Editing a helical minibinder against a Sphingomonas DUF1318 protein

The starting design was a minibinder of 94 residues, modelled with its third and fourth helices lying against a largely helical face of its target, a DUF1318 domain-containing protein from Sphingomonas.

The target sequence was: MRRALLLAAGAVALLAGPAPAQNSPVIAAARLAGQVGERYDGFLGTVQPQGGIVRSATDGVNIRRRTLYARFAAQRGVSPAEVGITAGCTLLARVQVGEAYLLSDNVWRRRQPGESAPVPSYCTGG

The binder began as: MDLEKELDEKIIKRFLRIFNRYYEEEPDSFIKSLSKKNKPEKLKAVYNFFFQIFLATMVELAEEEDPSEELIEKGYKIWEKYADQAIKKVKAAK

Folding the sequences together gives this model.
């Protein structure tokens, strides 16, 4: 009984702690499985049609990103799409080996061992 | 507890982590890219550099929790501060 109470208390503390957004564990697993990946336009995409928890988690990430892009676009006097593409440069730079990504040609790829992060040439200024 | 200081530390720590992750191995490559630019192009390049790191900072923080208006406004102010400091450095370098 004491071990069960300690495990339950530990589980409650983990759930009640500085929780990531409710969808973070689902997205992490979906990235590893190649189900979701970063898009050049600054949004998370599903590699193939997804339902259920993966789709809901992806939509949640994108709602938060849209809020950020719209807010910063208003402050800078540019479109949200331009902010999204700018964010995409940095988000694509963190794509890990084996993870999926989508560039402007709309072709899903996986970063291969030995490849650089899939940052488009327009992100580095040349 | 000072909420304003807590938000500042949260944003600054994440900004520095991302900065170090992407530019730790190649800090001189960005600086070298500036050497061939005229002053308006240098200022634009510095501005865009810090904005990209700032956007990544806010996106990563928003993955952890829904972004409050306070977090968004504080983040924008911190970005302006870092960009302003970097621009002053570029202006003084000549």
């Amino acid at each position: 009984m004491r071990r069960a109470l300690l495990l339950a208390a530990g589980a409650v503390a983990l759930l009640a702690g500085p929780a990531p957004a409710q969808n973070s564990p689902v997205i992490a697993a979906a990235r590893l499985a190649g189900q979701v990946g970063e898009r050049y336009d600054g949004f998370l995409g599903t590699v193939q049609p997804q339902g259920g928890i993966v789709r809901s988690a992806t939509d949640g990430v994108n709602i938060r990103r849209r809020t950020l892009y719209a807010r910063f676009a208003a402050q800078r006097g540019v479109s949200p799409a331009e902010v999204g593409i700018t964010a995409g440069c940095t988000l694509l730079a963190r794509v890990q080996v084996g993870e999926a990504y989508l560039l402007s040609d709309n072709v899903w790829r996986r970063r291969q061992p030995g490849e650089s992060a899939p940052v488009p040439s327009y992100c580095t200024g040349g | 507890m000072d909420l304003e200081k807590e938000l500042d530390e949260k944003i600054i720590k994440r900004f520095l982590r991302i900065f170090n992750r992407y530019y730790e191995e190649e800090p001189d490559s960005f600086i070298k890219s500036l050497s061939k630019k005229n002053k308006p192009e240098k200022l634009k390049a510095v501005y865009n550099f810090f904005f990209q790191i700032f956007l990544a900072t806010m996106v990563e923080l928003a993955e952890e929790e829904d972004p409050s208006e306070e977090l968004i406004e504080k983040g924008y102010k911190i970005w302006e501060k870092y960009a302003d400091q970097a621009i002053k450095k570029v202006k003084a370098a000549k």

The binder's Phe51, Leu55, Met58 and Val59 covered a target surface that included Leu68, Phe72, Val83, Thr86 and Leu91. From the fourth helix, its Ile72 and Tyr76 also leaned on target Phe72, while its glutamates paired with target Arg65, Arg71 and Arg94.

Every structure and binding verdict here came from computation, and none from experiment. Each trial edited the best binder so far, the incumbent, and was compared with it.

In the first trial, p.Gln52Arg with p.Glu65Ser seemed to leave predicted affinity intact. In the third helix, Arg52 kept the glutamine's backbone hydrogen bond to target Thr90, added packing against Thr86 and Cys89, and hydrogen-bonded to the Cys123 backbone. The binder's loop position 65 remained peripheral. The pose shifted and binder Pro67 left target Leu68, which perhaps offset the gains. The starting design stayed.

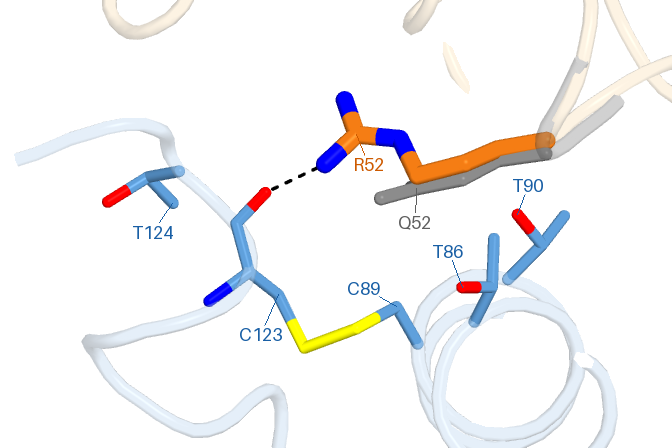
The p.Gln52Arg edit near target Thr86, Cys89, Thr90 and Cys123, with the old side chain gray, the new one orange and target residues blue. Throughout, dashed lines are the polar contacts of just the one model drawn; some don't hold up in repeat predictions, and the text doesn't count them.

Following p.Phe54Val and p.Glu65Trp, the target was predicted to be bound about as well as by the incumbent. Binder Phe54 had no steady partner, whereas the valine met target Phe72 in a shifted pose. The tryptophan only grazed target Arg64, and binder contacts with target Ala93 and Thr90 disappeared. Neither edit was kept.

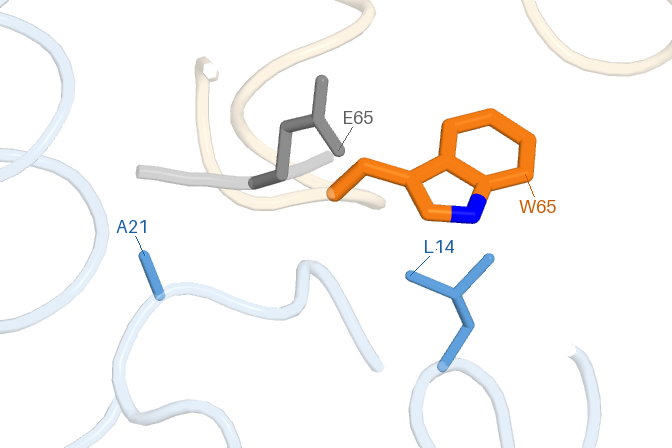
The p.Glu65Trp edit with target Leu14 and Ala21.

The p.Ile72Gln variant was likely, by the prediction, to bind more avidly than the incumbent. Like the isoleucine, this fourth-helix glutamine nestled against target Leu68, Arg71 and Phe72, but it also hydrogen-bonded to Arg71. An amide that could accept a bond from arginine without giving up the packing probably suited this partly polar spot. The variant became the incumbent.

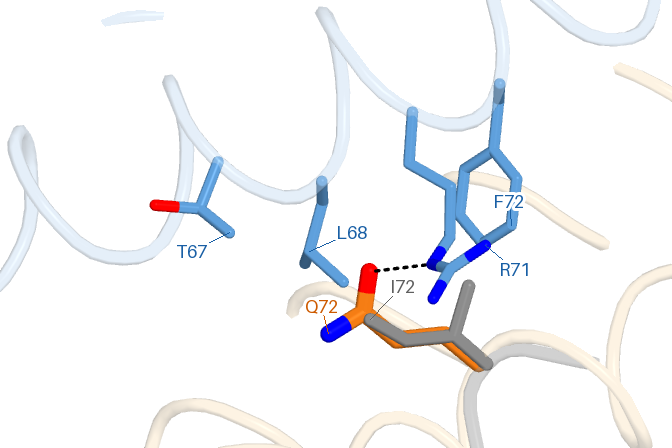
The p.Ile72Gln edit among target Thr67, Leu68, Arg71 and Phe72.

For p.Phe54Leu with p.Glu73Val, the computed outcome was negative for binding. Binder Phe54 by now rested on target Phe72, as did the leucine replacing it. Binder Glu73 had brushed target Arg71, but the valine found no steady partner. Binder Gln52 also lost contacts it had acquired with target Thr86, Cys89 and Cys123. Either edit could have been responsible, and both were dropped.

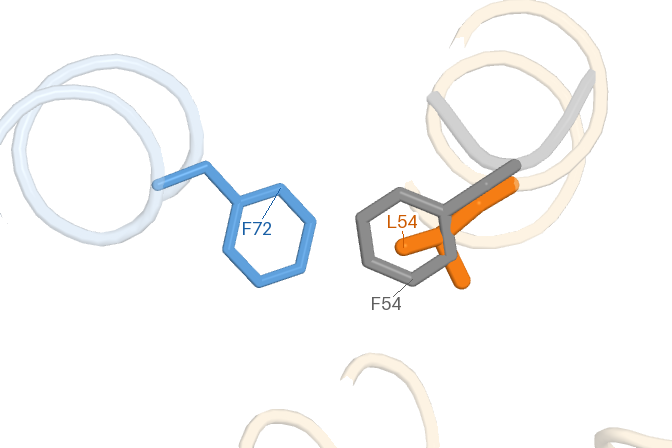
The p.Phe54Leu edit beside target Phe72.

If I had to sum up the prediction for p.Asp28Phe with p.Phe50Asp, it would be much worse. Neither binder position, in the second and third helices respectively, had been in steady contact with the target, yet the variant could not be placed with confidence. The contacts did not explain this, though a charge in place of Phe50 may have disturbed the binder's own fold. The pair was discarded.

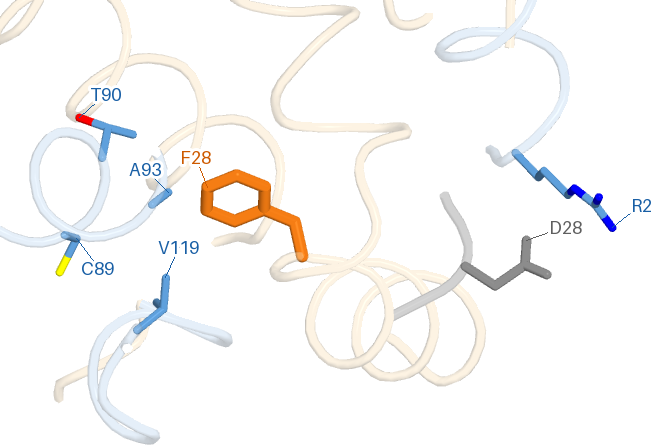
The p.Asp28Phe edit laid onto the earlier pose, with target Arg2, Cys89, Thr90, Ala93 and Val119.

One would expect the variant with p.Ala62Asp and p.Tyr76Asn to bind far more weakly than the incumbent. At the end of the third helix, Asp62 traded alanine's backbone hydrogen bond to target Arg64 for packing and a salt bridge. Binder Tyr76 had spanned target Phe72, Gln75 and Arg76 and bonded to the Gln75 backbone, while the asparagine reached only Phe72. Losing the ring was a plausible, unproven cause, and the incumbent stood.

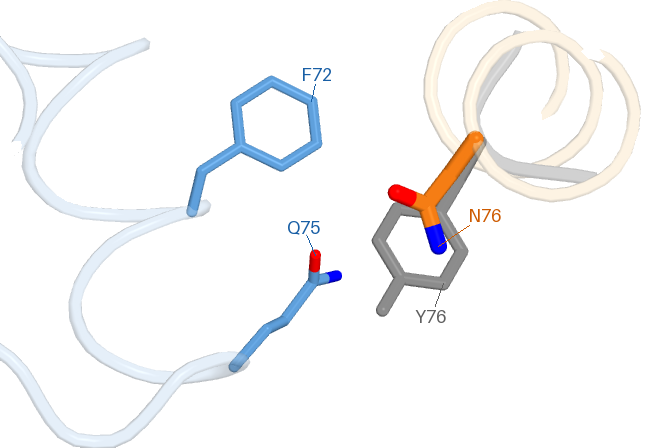
The p.Tyr76Asn edit near target Phe72 and Gln75.

Together, p.Phe51Gly and p.Gln52Leu seemed to diminish predicted affinity sharply. Binder Phe51 had lain against target Arg76 and Thr86, and Gln52 had hydrogen-bonded to Thr90 and Cys123. Glycine removed the ring, leucine removed the amide, and no reliable binding arrangement emerged. The two losses could not be weighed separately, and neither edit survived.

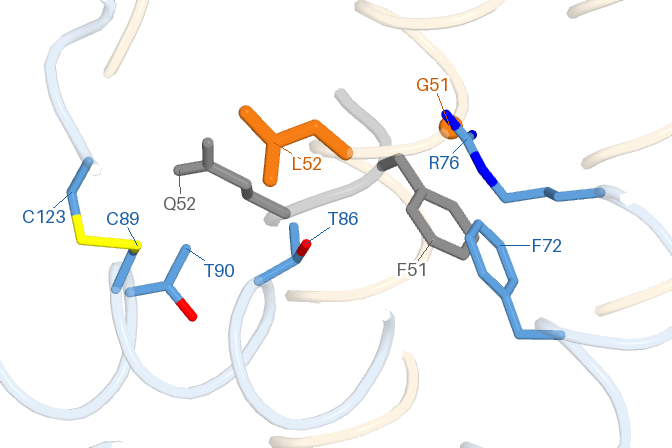
The p.Phe51Gly and p.Gln52Leu edits with target Phe72, Arg76, Thr86, Cys89, Thr90 and Cys123.

With p.Tyr22Asn and p.Ala56Gly, the target was expected to be bound better than by the incumbent. In the first helix, Tyr22 had sat on target Ala93, whereas the asparagine only skimmed Thr90 and Arg94. Binder position 56 touched Thr90 lightly before and after. The smaller residues may have let the binder resettle: its Glu25 gained a salt bridge with target Arg94 and its Phe51 reached target Phe72, although its Glu63 let go of Arg65. Both edits were carried forward.

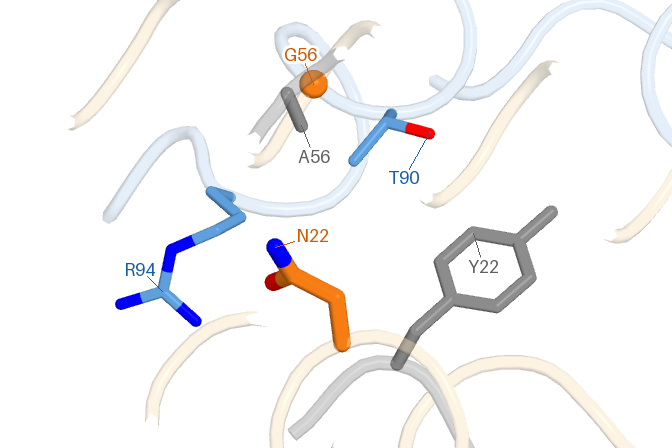
The p.Tyr22Asn and p.Ala56Gly edits near target Thr90 and Arg94.

The variant carrying p.Phe30Val and p.Ser33Glu was predicted to bind more avidly than the incumbent. Both positions lay in the second helix, facing the target's C-terminal stretch. Binder Phe30 had scarcely met target Thr124, but the valine fitted against both Val119 and Thr124. Binder Glu33 replaced serine's hydrogen bond to the Thr124 backbone with packing. A closer fit there may have explained the gain, and the pair joined the incumbent.

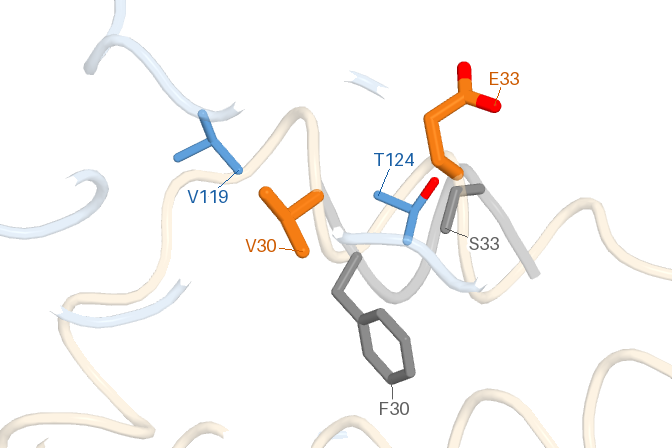
The p.Phe30Val and p.Ser33Glu edits beside target Val119 and Thr124.

The computed comparison for p.Arg14Asp with p.Glu26Asp came out negative for binding. Position 14, in the binder's first helix, had no steady partner either way, and the shorter loop residue Asp26 lost glutamate's slight touch on target Ala93. The pose moved, taking binder Val30 and Glu33 off target Thr124 and breaking a hydrogen bond from binder Asn22 to target Arg94. The harm looked indirect, and the edits were set aside.

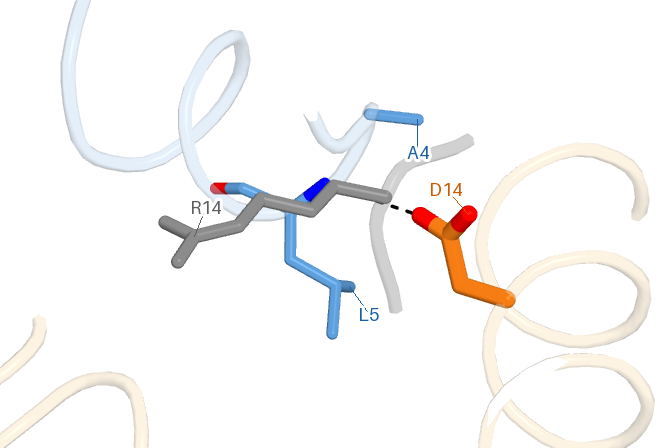
The p.Arg14Asp edit with target Ala4 and Leu5.

In a word, the prediction for p.Lys37Met was worse. The binder's loop lysine had hydrogen-bonded to the backbone of target Thr124 and lain along Thr124 and Gly125. Methionine, similar in length but lacking the amino group, held none of this, and binder Val30 also slipped off Thr124. Since this edit came alone, it suggested that the lysine tethered the target's tail, a loss that regained salt bridges from binder Glu63 did not repay. Lys37 stayed.

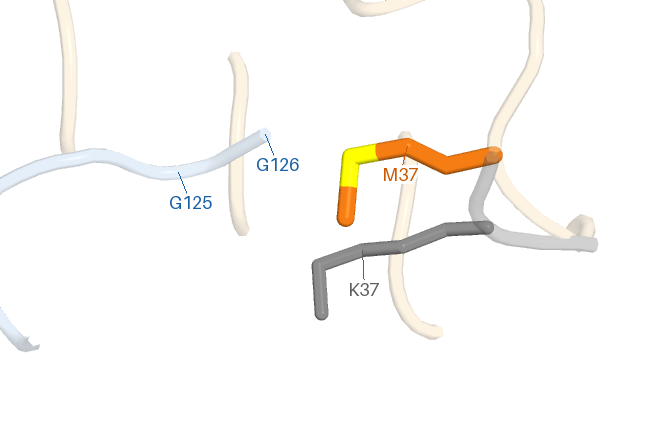
The p.Lys37Met edit near target Gly125 and Gly126.

One would expect p.Ile31Gln with p.Gln72Met to make the binder hold the target more weakly. Binder position 31 had no lasting target contact in either form. Met72 still covered target Leu68, Arg71 and Phe72 but, like the original isoleucine, made no hydrogen bond to Arg71. That fitted the earlier case for glutamine, although the second edit and a shifted pose clouded the comparison. The incumbent remained.

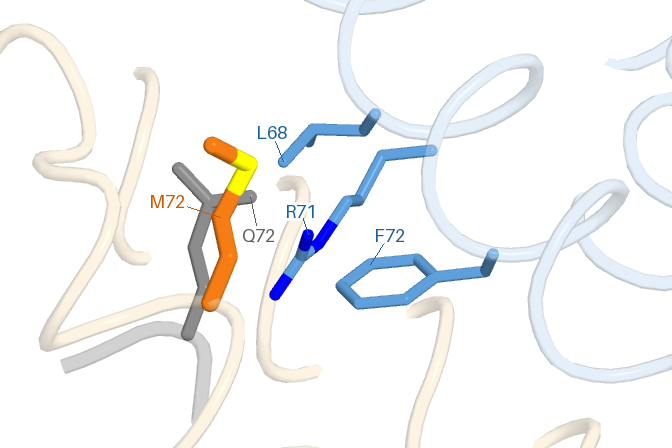
The p.Gln72Met edit among target Leu68, Arg71 and Phe72.

The combination of p.Glu26Arg and p.Glu69Asp seemed to enhance predicted affinity. Binder Glu26 had only glanced off target Ala93, while the longer arginine hydrogen-bonded to Thr90. In the fourth helix, Asp69 turned the glutamate's by then faint contact with target Arg71 into a salt bridge. Binder Asn22 also exchanged its bond to target Arg94 for packing on Thr90. Either new polar link might have helped, and both edits were adopted.

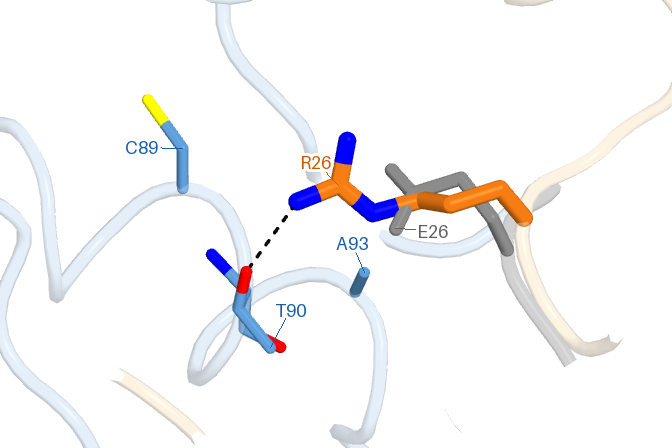
The p.Glu26Arg edit near target Cys89, Thr90 and Ala93.

After p.Glu60Met and p.Glu73Asp, the target was predicted to be bound far worse than by the incumbent. Binder Glu60 and Glu73 had formed salt bridges with target Arg94 and Arg71, respectively. Both vanished, and the binder took a different pose, with Met60 against target Gln22, Arg64, Arg65 and Leu68 and Asp73 out of steady contact. The glutamates had perhaps helped set the binder's orientation, and they were retained.

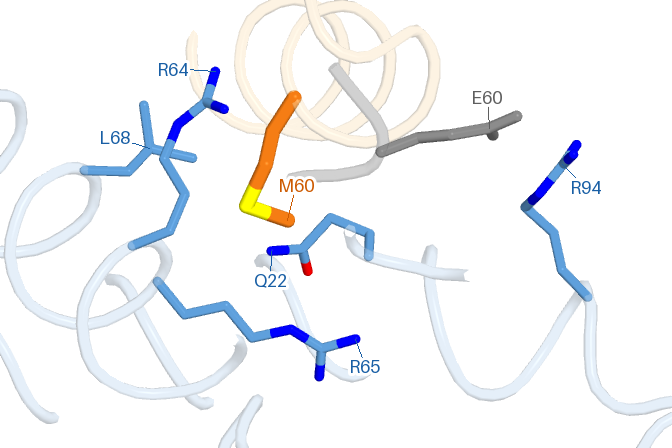
The p.Glu60Met edit with target Gln22, Arg64, Arg65, Leu68 and Arg94.

The variant with p.Lys39Leu and p.Val59Thr was likely, on the model, to bind about as well as the incumbent. Binder position 39 stayed clear of the target. Threonine, shaped much like valine, kept position 59 against target Arg65 and Tyr69 but lost Leu91. The hydrogen bonds of binder Arg26 and Lys37 also lapsed, at no evident cost. The incumbent was unchanged.

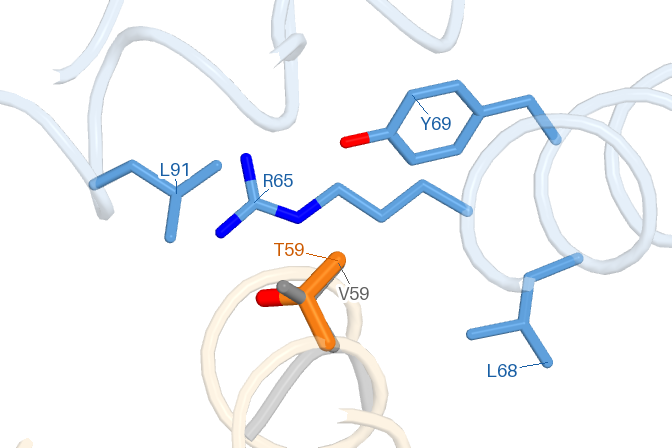
The p.Val59Thr edit among target Arg65, Leu68, Tyr69 and Leu91.

For p.Val59Thr paired with p.Lys88Glu, the computed outcome was flat for binding. This time binder Thr59 preserved the valine's contacts with target Arg65, Tyr69 and Leu91, and position 88, in the fourth helix, stayed off the interface. The same hydrogen bonds lapsed, while binder Glu63 paired with target Arg31. Threonine appeared tolerated without advantage, and neither edit was kept.

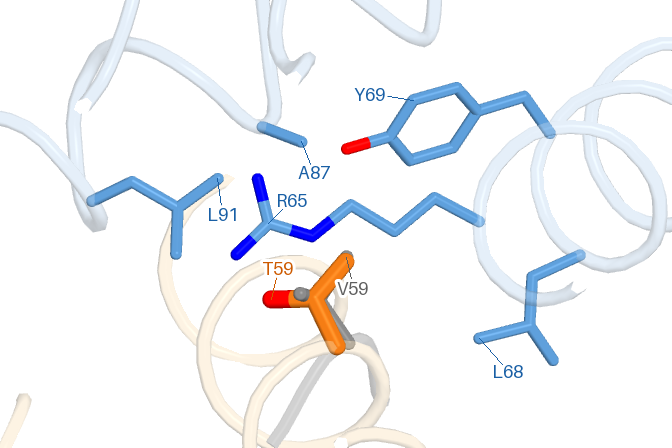
The p.Val59Thr edit with target Arg65, Leu68, Tyr69, Ala87 and Leu91.

The best design thus carried p.Tyr22Asn, p.Glu26Arg, p.Phe30Val, p.Ser33Glu, p.Ala56Gly, p.Glu69Asp and p.Ile72Gln. It was predicted to bind far better than the start, through a confidently modelled interface.

Its sequence was: MDLEKELDEKIIKRFLRIFNRNYEERPDSVIKELSKKNKPEKLKAVYNFFFQIFLGTMVELAEEEDPSDELQEKGYKIWEKYADQAIKKVKAAK

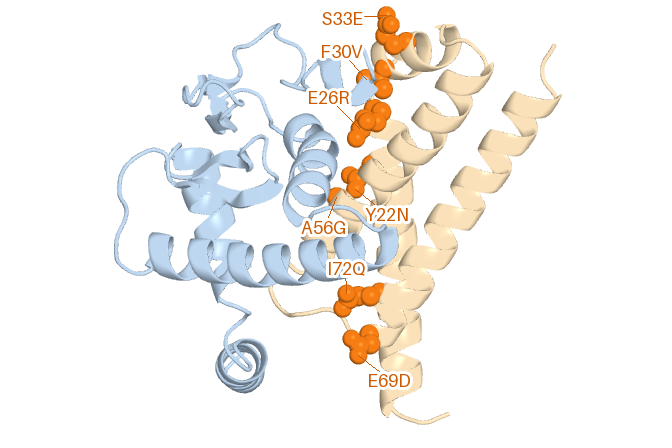
The final complex, with the target pale blue, the binder pale orange and side chains that differ from the start as orange spheres.

So what did this target want? The predictions favored a hydrophobic center, with binder Phe51, Phe54, Leu55, Met58 and Tyr76 covering the surface around target Phe72 and Thr86, and a small branched residue, valine or threonine, at 59. Around it they favored acids facing the target's arginines: Glu25 and Glu60 toward Arg94, and Asp69 and Glu73 toward Arg71.

They also favored hydrogen-bonding side chains, most clearly binder Gln72 at target Arg71 and Lys37 at the Thr124 backbone. Support for glutamine or arginine at binder position 52, for Arg26, and for smaller residues at 22, 30 and 56 came only from paired edits.

The predictions argued against methionine at binder position 37 and, less cleanly, against nonpolar residues at 72, removing the rings at 51 and 76, charging position 50, or replacing the glutamates at 60 and 73. An added salt bridge was not enough to improve predicted binding when established contacts were lost alongside it.